Redesigning a 69-residue minibinder against Seleniivibrio dihydrofolate reductase, one design at a time

The surface covered here is a patch of dihydrofolate reductase (DHFR) from Seleniivibrio, the enzyme that reduces dihydrofolate to tetrahydrofolate. It has a greasy center, formed by side chains on a helix and a nearby loop, and a rim carrying both acidic and basic residues. The binder is a small helical protein that lays mainly its last helix, helix 4, across that patch, with help from helix 3. Both the structures and the effects of the mutations were inferred computationally, and nothing was measured in a lab.

Target sequence: MKELYLIAAMTKDRVIGSDGKMPWHIPQDLKMFRKITTGNIVVMGRKTYESIGKPLPERENIVLSHTPVEGVTVCGSILEAVRIGELSDKKLFFIGGAEVYGQVINIVSHMLISWINGSHKGDSYFPEIDFSEWHEADKAYYDDFTMVHYTRRQSSSYSLI

Starting binder sequence: MSERKRRFVERIRRASDSLSVEEMRREILEFVRESPNRRVAAKIARKAEEMEDKDQAEILLLMIENRLP

Modelled complex:
């Protein structure tokens, strides 16, 4: 069985976006995101792709859309994206947005969450997390955020950070 | 249970074009009734009762594969 990942940055109250953008600018978090996802597969919703503006370099980019998107692999469903991951030795990371996280939180075995310090106003949220299902496999502290690697209970307890 | 789970998921995926959403709901509810992981099985059952299309059914099949023994 292939292990599935999501990676996200959020406030304590689970804000992930405001007006189609992250409401913070934290270069170290972006560096960690790049380090973790480089060489792997990233799966995102159409709105998230449009916000990024281009395919993320050095990663296989999959965009979830019912209509074509020039220059990237497009899947019409989560299942289609997962099947691509099953044919690959690369890890598969769901990277947002809110609708994608909501669809996959119950099927991933790993969450890499950057808990952003402070309060940020937003209109887009990560789904509610049932922490009883998750073990903290590792934690790393930074000036502006804390990154936690969660593994779903009864999954592998290894760390990417 | 691993073999029973694998056979179930393969059977439903293979038959998905010919099964209605209601038939898929019934199959999923019947399968999870016998699962030893009662907490996850109950979560899947609640979601199966709420599902409205085959894409949602496929997420439940992934949940069965990934989270049930």
């Amino acid at each position: 069985m292939k292990e599935l990942y999501l990676i996200a940055a959020m406030t304590k109250d689970r804000v992930i976006g405001s007006d189609g953008k992250m409401p913070w600018h934290i270069p170290q978090d972006l560096k960690m995101f790049r380090k973790i996802t480089t060489g792997n597969i990233v799966v995102m919703g159409r709105k998230t792709y449009e916000s990024i503006g281009k395919p993320l370099p050095e990663r296989e980019n999959i965009v979830l859309s019912h209509t074509p998107v020039e220059g990237v692999t497009v899947c019409g469903s989560i299942l289609e994206a997962v099947r691509i991951g099953e044919l690959s030795d690369k890890k598969l990371f769901f990277i947002g947005g809110a609708e994608v996280y909501g669809q996959v939180i119950n099927i991933v075995s790993h969450m890499l969450i950057s808990w952003i310090n402070g309060s940020h106003k937003g209109d887009s949220y990560f789904p509610e997390i049932d922490f009883s299902e998750w073990h903290e496999a590792d934690k790393a502290y930074y000036d502006d955020f804390t990154m936690v690697h969660y593994t779903r209970r009864q999954s592998s307890s290894y760390s990417l950070i | 249970m691993s073999e029973r789970k694998r056979r179930f998921v393969e059977r439903i995926r293979r038959a998905s074009d010919s099964l209605s959403v209601e038939e898929m709901r019934r199959e999923i509810l019947e399968f999870v009734r016998e699962s030893p992981n009662r907490r996850v099985a109950a979560k899947i059952a609640r979601k199966a009762e709420e599902m409205e299309d085959k894409d949602q059914a496929e997420i439940l099949l992934l949940m069965i594969e990934n989270r049930l023994p």

In the starting model, the binder's Leu62 sat at the center, against the target's Leu79, Val82 and Ile107. Around it, the binder's Glu58 packed on Leu79, Ile59 on Ile78, and Met63 on Asn106. The binder's Asn66 touched the target's Met1 and hydrogen-bonded to the backbone of Ile107. On the rim, the binder's Lys43 and Arg67 both formed salt bridges with the target's Glu133, while Arg39 paired with Asp130. Some like charges also sat close together: the binder's Arg13 near the target's Arg83, Glu65 near Glu86, and Arg67 near Arg152. Each design below was made from the best sequence so far, which I call the parent sequence.

1. In the E58D, R67Y variant, the interaction with the target was predicted to be weakened, so the parent sequence stayed as it was. Both positions are on helix 4 of the binder. Glu58 had packed on the target's Leu79, and Arg67 had bridged to Glu133 while lying against Arg152. The model did not settle on a reliable placement for the new side chains, so their contacts can't be read. Tyrosine has no charge to offer Glu133, which may have contributed, but the two mutations were made together and the blame can't be divided.

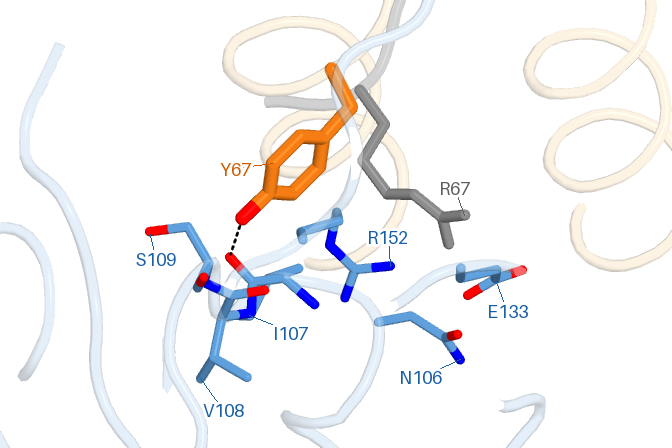
Close-up of R67Y, with the old side chain in gray, the new one in orange and target residues, including Asn106, Glu133 and Arg152, in blue. Throughout, dashed lines are the polar contacts of just the one model drawn; a bond that most other predictions lack is treated as absent in the text.

2. According to the prediction, the L62A variant binds the target far worse than the running best, and it was dropped. Leu62 is the central helix 4 residue of the binder, the one touching the target's Leu79, Val82 and Ile107 all at once. With alanine there, the binder was no longer placed with confidence. The likely reason is size: alanine is also nonpolar, but it is too small to fill the space leucine occupied.

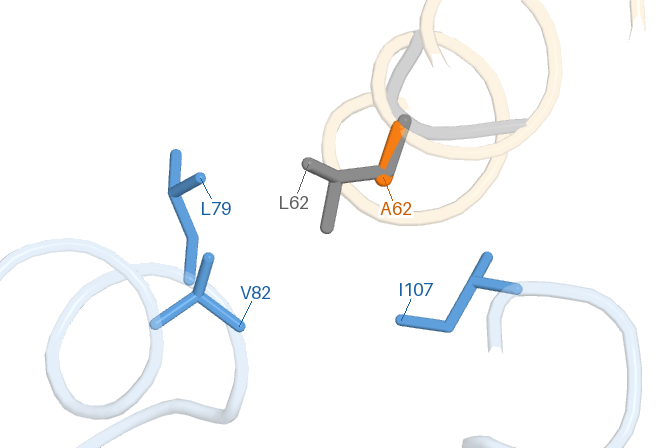
Close-up of L62A with the target's Leu79, Val82 and Ile107.

3. E65L, when placed in the running best, was predicted to leave binding to the target about where it was, and it was not carried forward. The binder's Glu65, on helix 4, had sat near the target's Glu86, two negative charges facing each other. Leucine removed that clash but made only slight contact with the target's Met1. Elsewhere, the binder's Arg13 now packed on the target's Leu79. Relieving the repulsion probably counted for little because the leucine found almost nothing to pack against.

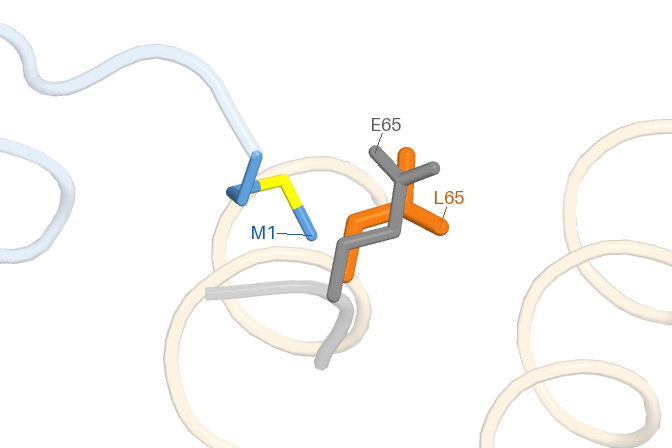
Close-up of E65L with the target's Met1.

4. Annotation for the binder: K43Q is predicted to make it bind the target far worse, and the parent sequence was kept. Lys43 is on helix 3 of the binder, where it formed a salt bridge with the target's Glu133. Glutamine is polar but uncharged, and the model gave no trustworthy position for it. Losing the positive charge opposite Glu133 is a reasonable partial explanation.

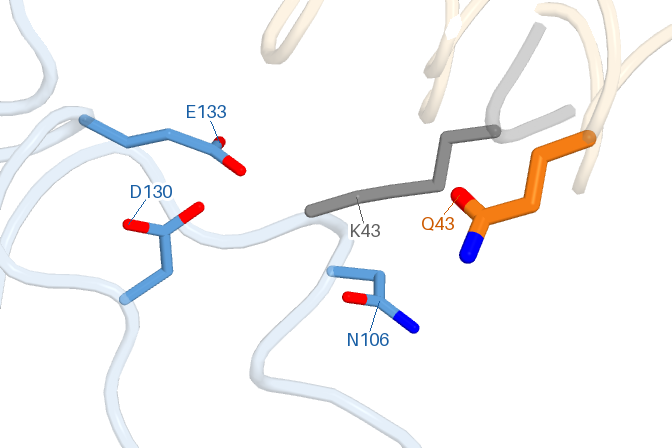
Close-up of K43Q with the target's Asn106, Asp130 and Glu133.

5. Under K43R, the affinity of this binder was predicted to move sharply downward, so lysine stayed. This is the same helix 3 position facing the target's Glu133, but this time the positive charge was retained. Even so, the binding pose became unreliable. Charge alone is therefore not enough at this position. Arginine's bulkier head group may fit poorly where lysine did well, though the contacts don't show this directly.

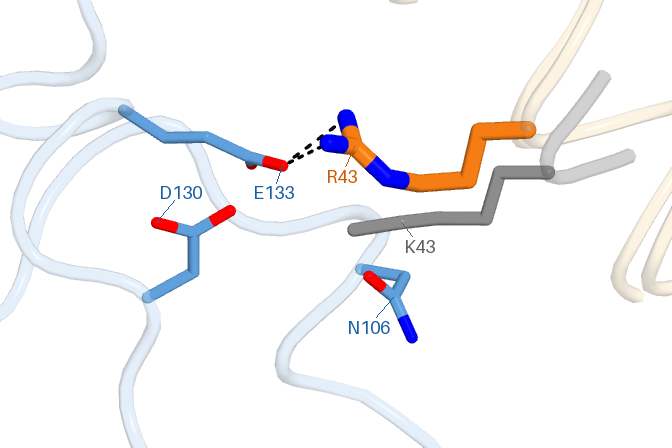
Close-up of K43R with the target's Asn106, Asp130 and Glu133.

6. In the K47S, R67M variant, the interaction with the target was predicted to be preserved, with no real gain or loss, and the parent sequence was kept. The binder's Lys47, on helix 3, had only grazed the target's Asn106, and serine there had no lasting contact. On helix 4, Met67 gave up the salt bridge to the target's Glu133 but packed on Asn106 and Arg152. The whole binder also shifted: its Asp55 now packed on the target's Leu79 and its Asn66 on Ile107, while Ile59 lost its packing on Ile78 and Arg13 moved away from Arg83. The new packing may have offset the lost charge pair, but with two mutations and a shifted pose, that is tentative.

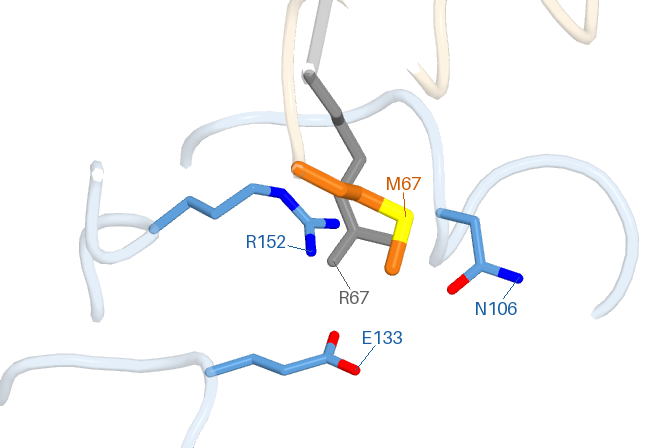
Close-up of R67M with the target's Asn106, Glu133 and Arg152.

7. According to the prediction, the R67I variant binds the target far worse than the running best, and arginine was retained. This was a single mutation at the helix 4 position that bridged to the target's Glu133 and lay against Arg152. With isoleucine, no dependable pose emerged. Isoleucine can't pair with Glu133, but neither could the methionine of the previous design, which held even alongside K47S. Loss of charge is thus not the full story. Isoleucine is also shorter than either arginine or methionine, so reach may matter here.

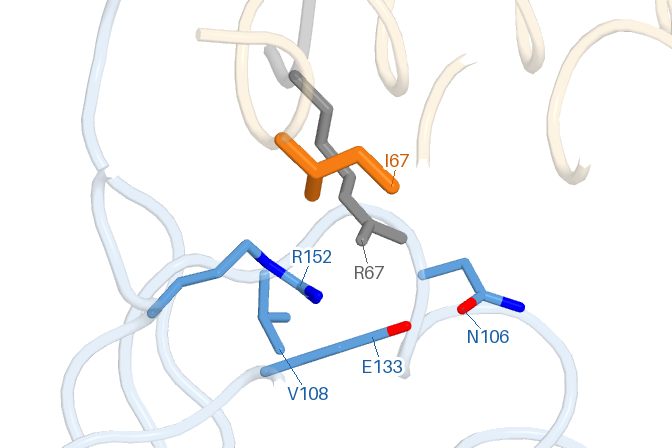
Close-up of R67I with the target's Asn106, Val108, Glu133 and Arg152.

8. L62Q, when placed in the running best, was predicted to shift binding to the target very unfavorably, and it was discarded. This is the central helix 4 position again, facing the target's Leu79, Val82 and Ile107. Glutamine is much larger than alanine but polar, and the predicted complex again lost its definition. Burying a polar group against three greasy side chains is probably costly. Together with L62A, this suggests that the position needs both bulk and a nonpolar surface.

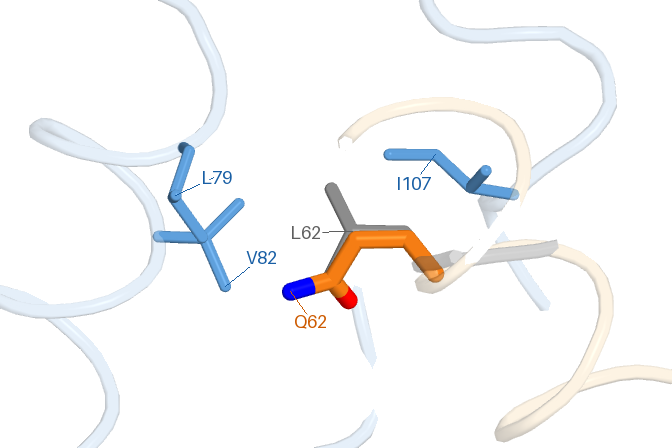
Close-up of L62Q with the target's Leu79, Val82 and Ile107.

9. Annotation for the binder: K47H together with M63L is predicted to make it bind the target far worse, so neither was kept. The binder's Lys47, on helix 3, made only light contact with the target's Asn106, while Met63, on helix 4, packed on that same residue. Neither new side chain could be placed with confidence. Leucine is nonpolar like methionine but less flexible, which might matter at position 63. The pairing leaves open which mutation did the damage.

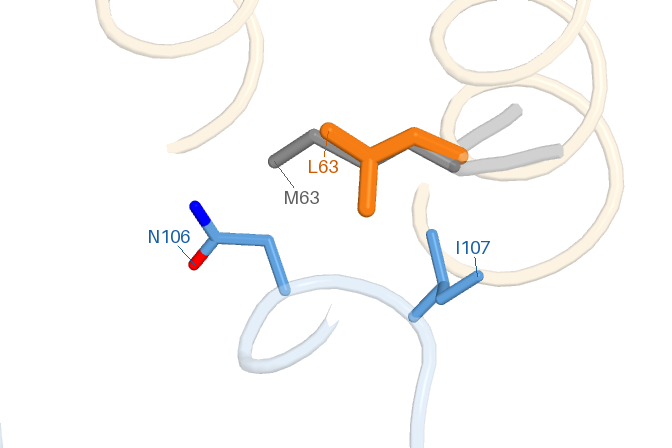
Close-up of M63L with the target's Asn106 and Ile107.

10. Under R39A, the affinity of this binder was predicted to stay about where it was, and the parent sequence was left unchanged. Arg39, on helix 3 of the binder, had looked important on paper, with a salt bridge to the target's Asp130 and a hydrogen bond to Ser132. Alanine made no steady contact with the target at all. The likely lesson is that this charge pair contributed little net binding, perhaps because freeing both partners from water cost about as much as the pairing returned.

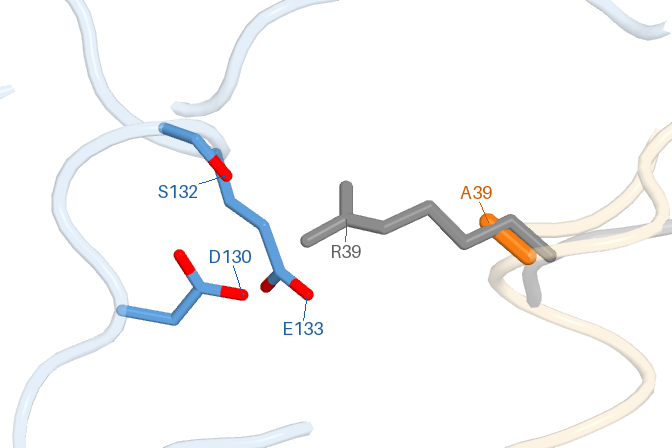
Close-up of R39A with the target's Asp130, Ser132 and Glu133.

11. In the R39M, M63I variant, the interaction with the target was predicted to be greatly weakened, and both mutations were dropped. Arg39 is the helix 3 residue that paired with the target's Asp130, and Met63 is the helix 4 residue packed on Asn106. The model could not place either replacement reliably. Since R39A had cost almost nothing, suspicion falls on M63I, where a branched side chain replaced a flexible one. Methionine at position 39 was never tested alone, however, so this is not settled.

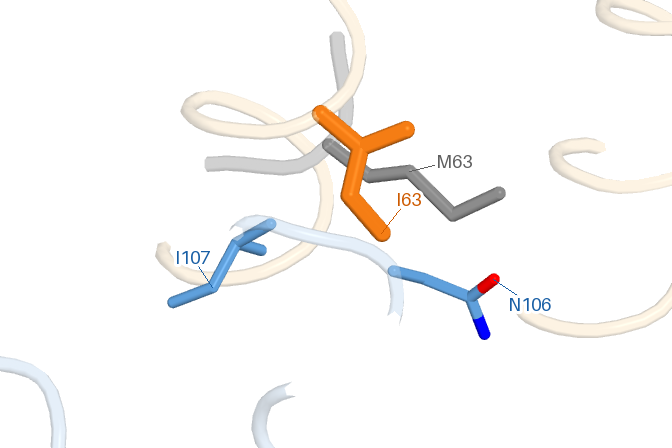
Close-up of M63I with the target's Asn106 and Ile107.

12. According to the prediction, the L29I variant binds the target better than the running best, and it became the new parent sequence. Residue 29 is on helix 2 of the binder and touched nothing on the target either before or after the mutation. The one new contact was the binder's Arg13 packing on the target's Leu79, and the same contact had appeared with E65L without any benefit. The contacts therefore don't explain the gain. An effect within the binder's own fold is possible but not shown.

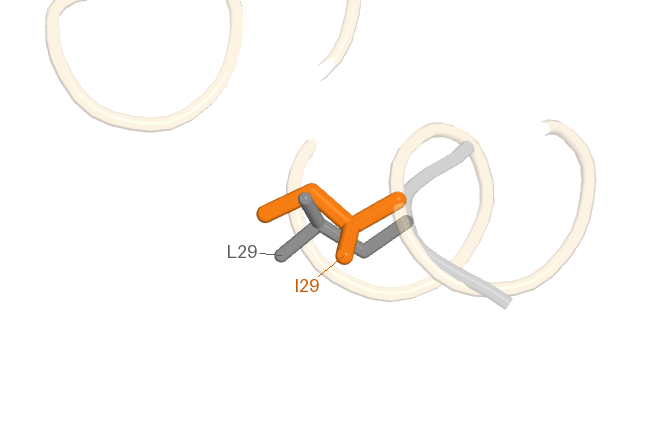
Close-up of L29I, where no target residue is near enough to be drawn.

13. M63L and N66V, when placed in the running best, were predicted to shift binding to the target very unfavorably, so the L29I sequence remained the parent. Both positions are on helix 4. In this parent, the binder's Met63 packed on the target's Asn106 and Ile107, while Asn66 touched Met1 and hydrogen-bonded to the backbone of Ile107. No firm pose was found for the double mutant. Valine has no polar group to replace that hydrogen bond, which may be part of the cost, but the design can't separate it from the change at position 63.

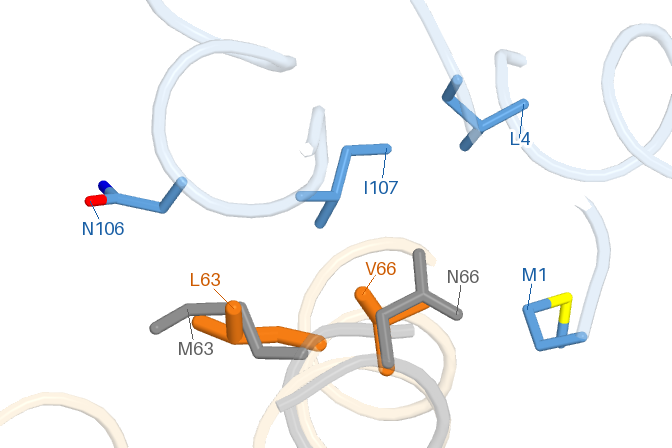
Close-up of N66V and M63L with the target's Met1, Leu4, Asn106 and Ile107.

14. Annotation for the binder: N37D together with D55E is predicted to make it bind the target better, and both were carried forward. Residue 37 is in a loop of the binder, where asparagine had brushed the target's Ser155 and Leu160; aspartate brushed only Ser155. Residue 55, on helix 4, went from no contact to a light touch on the target's His66 and Gly76. Glutamate is longer than aspartate by one carbon, which could account for the added reach. These are faint contacts for a clear gain, and the two mutations were not tested separately.

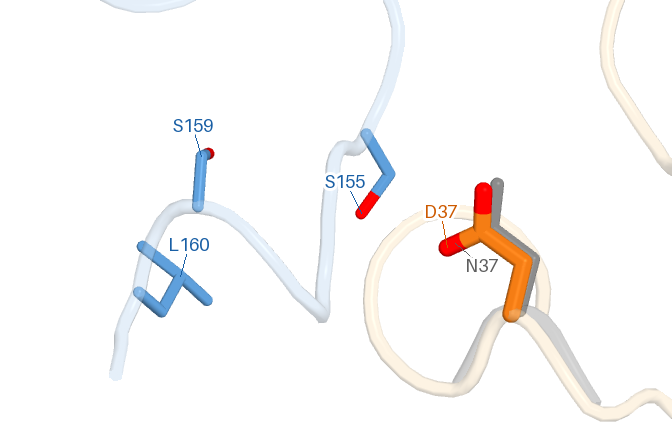
Close-up of N37D with the target's Ser155, Ser159 and Leu160.

15. Under N66R, the affinity of this binder was predicted to move strongly upward, and the mutation joined the parent sequence. This was a single change on helix 4. The binder's Asn66 had touched the target's Met1 and hydrogen-bonded to the backbone of Ile107. Arg66 gave up that hydrogen bond but kept Met1, added packing on Leu4, hydrogen-bonded to the backbone of Lys2 and formed a salt bridge with Glu86. A long, positively charged side chain beside an acidic residue is the probable source of the gain.

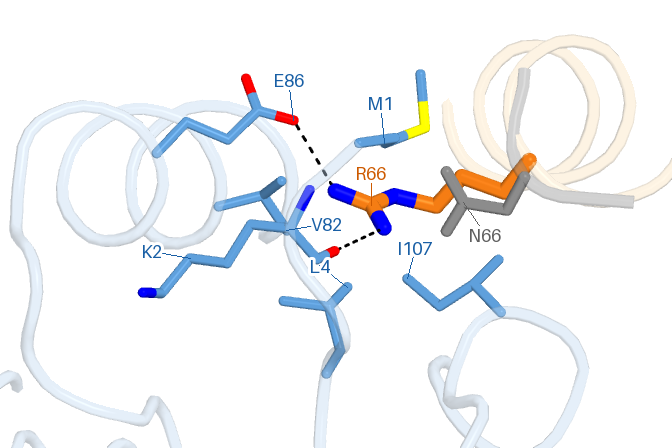
Close-up of N66R with the target's Met1, Lys2, Leu4, Glu86 and Ile107.

16. In the K47R, R67Y variant, the interaction with the target was predicted to be greatly weakened, and the parent sequence was kept. On helix 3, Arg47 packed on the target's Asn106, which Lys47 had only grazed. On helix 4, Tyr67 hydrogen-bonded to the backbone of the target's Ile107 and Val108 and packed on Ile107 and Arg152. It lost Arg67's salt bridge with Glu133 and its hydrogen bond to the backbone of Asn106. The binder's Lys43 also ended up near the target's Arg152, like charge to like. The lost charge pair may have outweighed the new contacts, although the two mutations can't be judged apart.

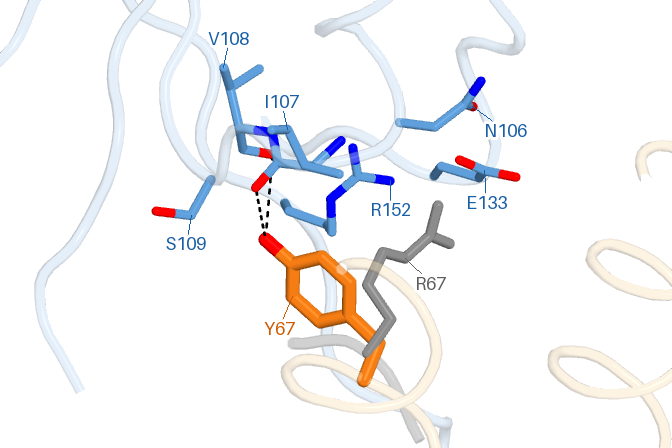
Close-up of R67Y with the target's Asn106, Ile107, Val108, Glu133 and Arg152.

17. According to the prediction, the E65R variant binds the target worse than the running best, and glutamate was kept. The binder's Glu65 had only skimmed the target's Met1, whereas Arg65 formed a salt bridge with Glu86. That looks like an improvement on paper. However, the neighboring Arg66 already paired with Glu86, so a second arginine was probably redundant and added positive charge next to positive charge.

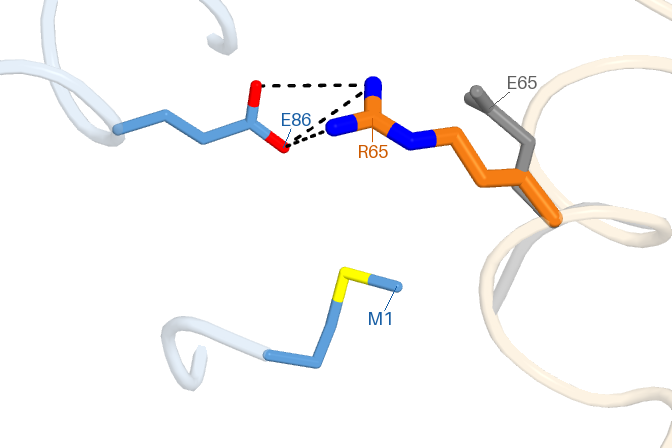
Close-up of E65R with the target's Met1 and Glu86.

The best sequence overall was therefore the one from design 15, which carries L29I, N37D, D55E and N66R and is predicted to bind far better than the start. In its confident final model, the binder's Asp37 hydrogen-bonds to the target's Ser155 and Glu55 to His66, both firmer than the light touches seen when those mutations came in.

Final binder sequence: MSERKRRFVERIRRASDSLSVEEMRREIIEFVRESPDRRVAAKIARKAEEMEDKEQAEILLLMIERRLP

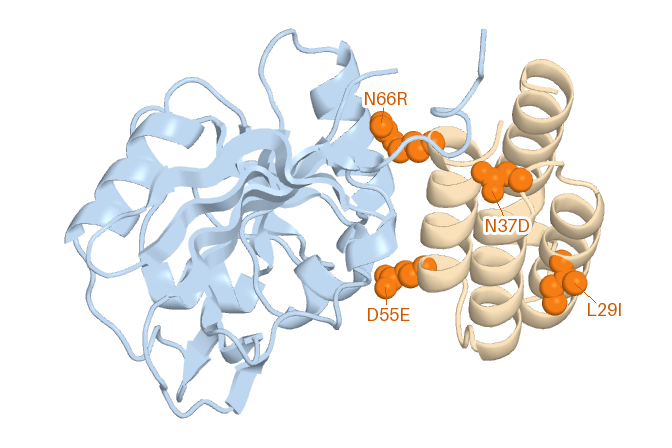
The whole final complex, with the target in pale blue, the binder in pale orange and the side chains that differ from the start shown as orange spheres.

So what does this target want from a binder? The predictions favor a helix with a large, nonpolar residue at its center. Leu62 fills that role against the target's Leu79 and Ile107, and both a smaller and a polar replacement were predicted to be very costly. Next to it, Met63 looks worth keeping: every design that changed it fell far behind, though always with a second mutation present.

On the rim, the predictions favor positive charge opposite the target's acidic residues, but the details matter. Position 43 wants lysine specifically, facing Glu133, since neither glutamine nor arginine was tolerated. Position 66 favors a long, positive side chain that reaches Glu86 and the start of the target chain, and this was the clearest single gain. Arginine is the safest choice at position 67. Isoleucine was poor there, tyrosine fell behind in both pairings, and methionine held even only alongside K47S and a shifted pose.

Not every charge pair earns its place. Removing Arg39's salt bridge was predicted to change almost nothing, and a second arginine aimed at Glu86 made things worse. Position 65 gained nothing from either leucine or arginine. The acidic residues at 37 and 55 look useful as a pair, but their separate shares are unknown, and the benefit of isoleucine at 29 has no explanation in the contacts. For further work, the predictions favor protecting the greasy center first, then adding a charge only where an oppositely charged target residue is still unpaired.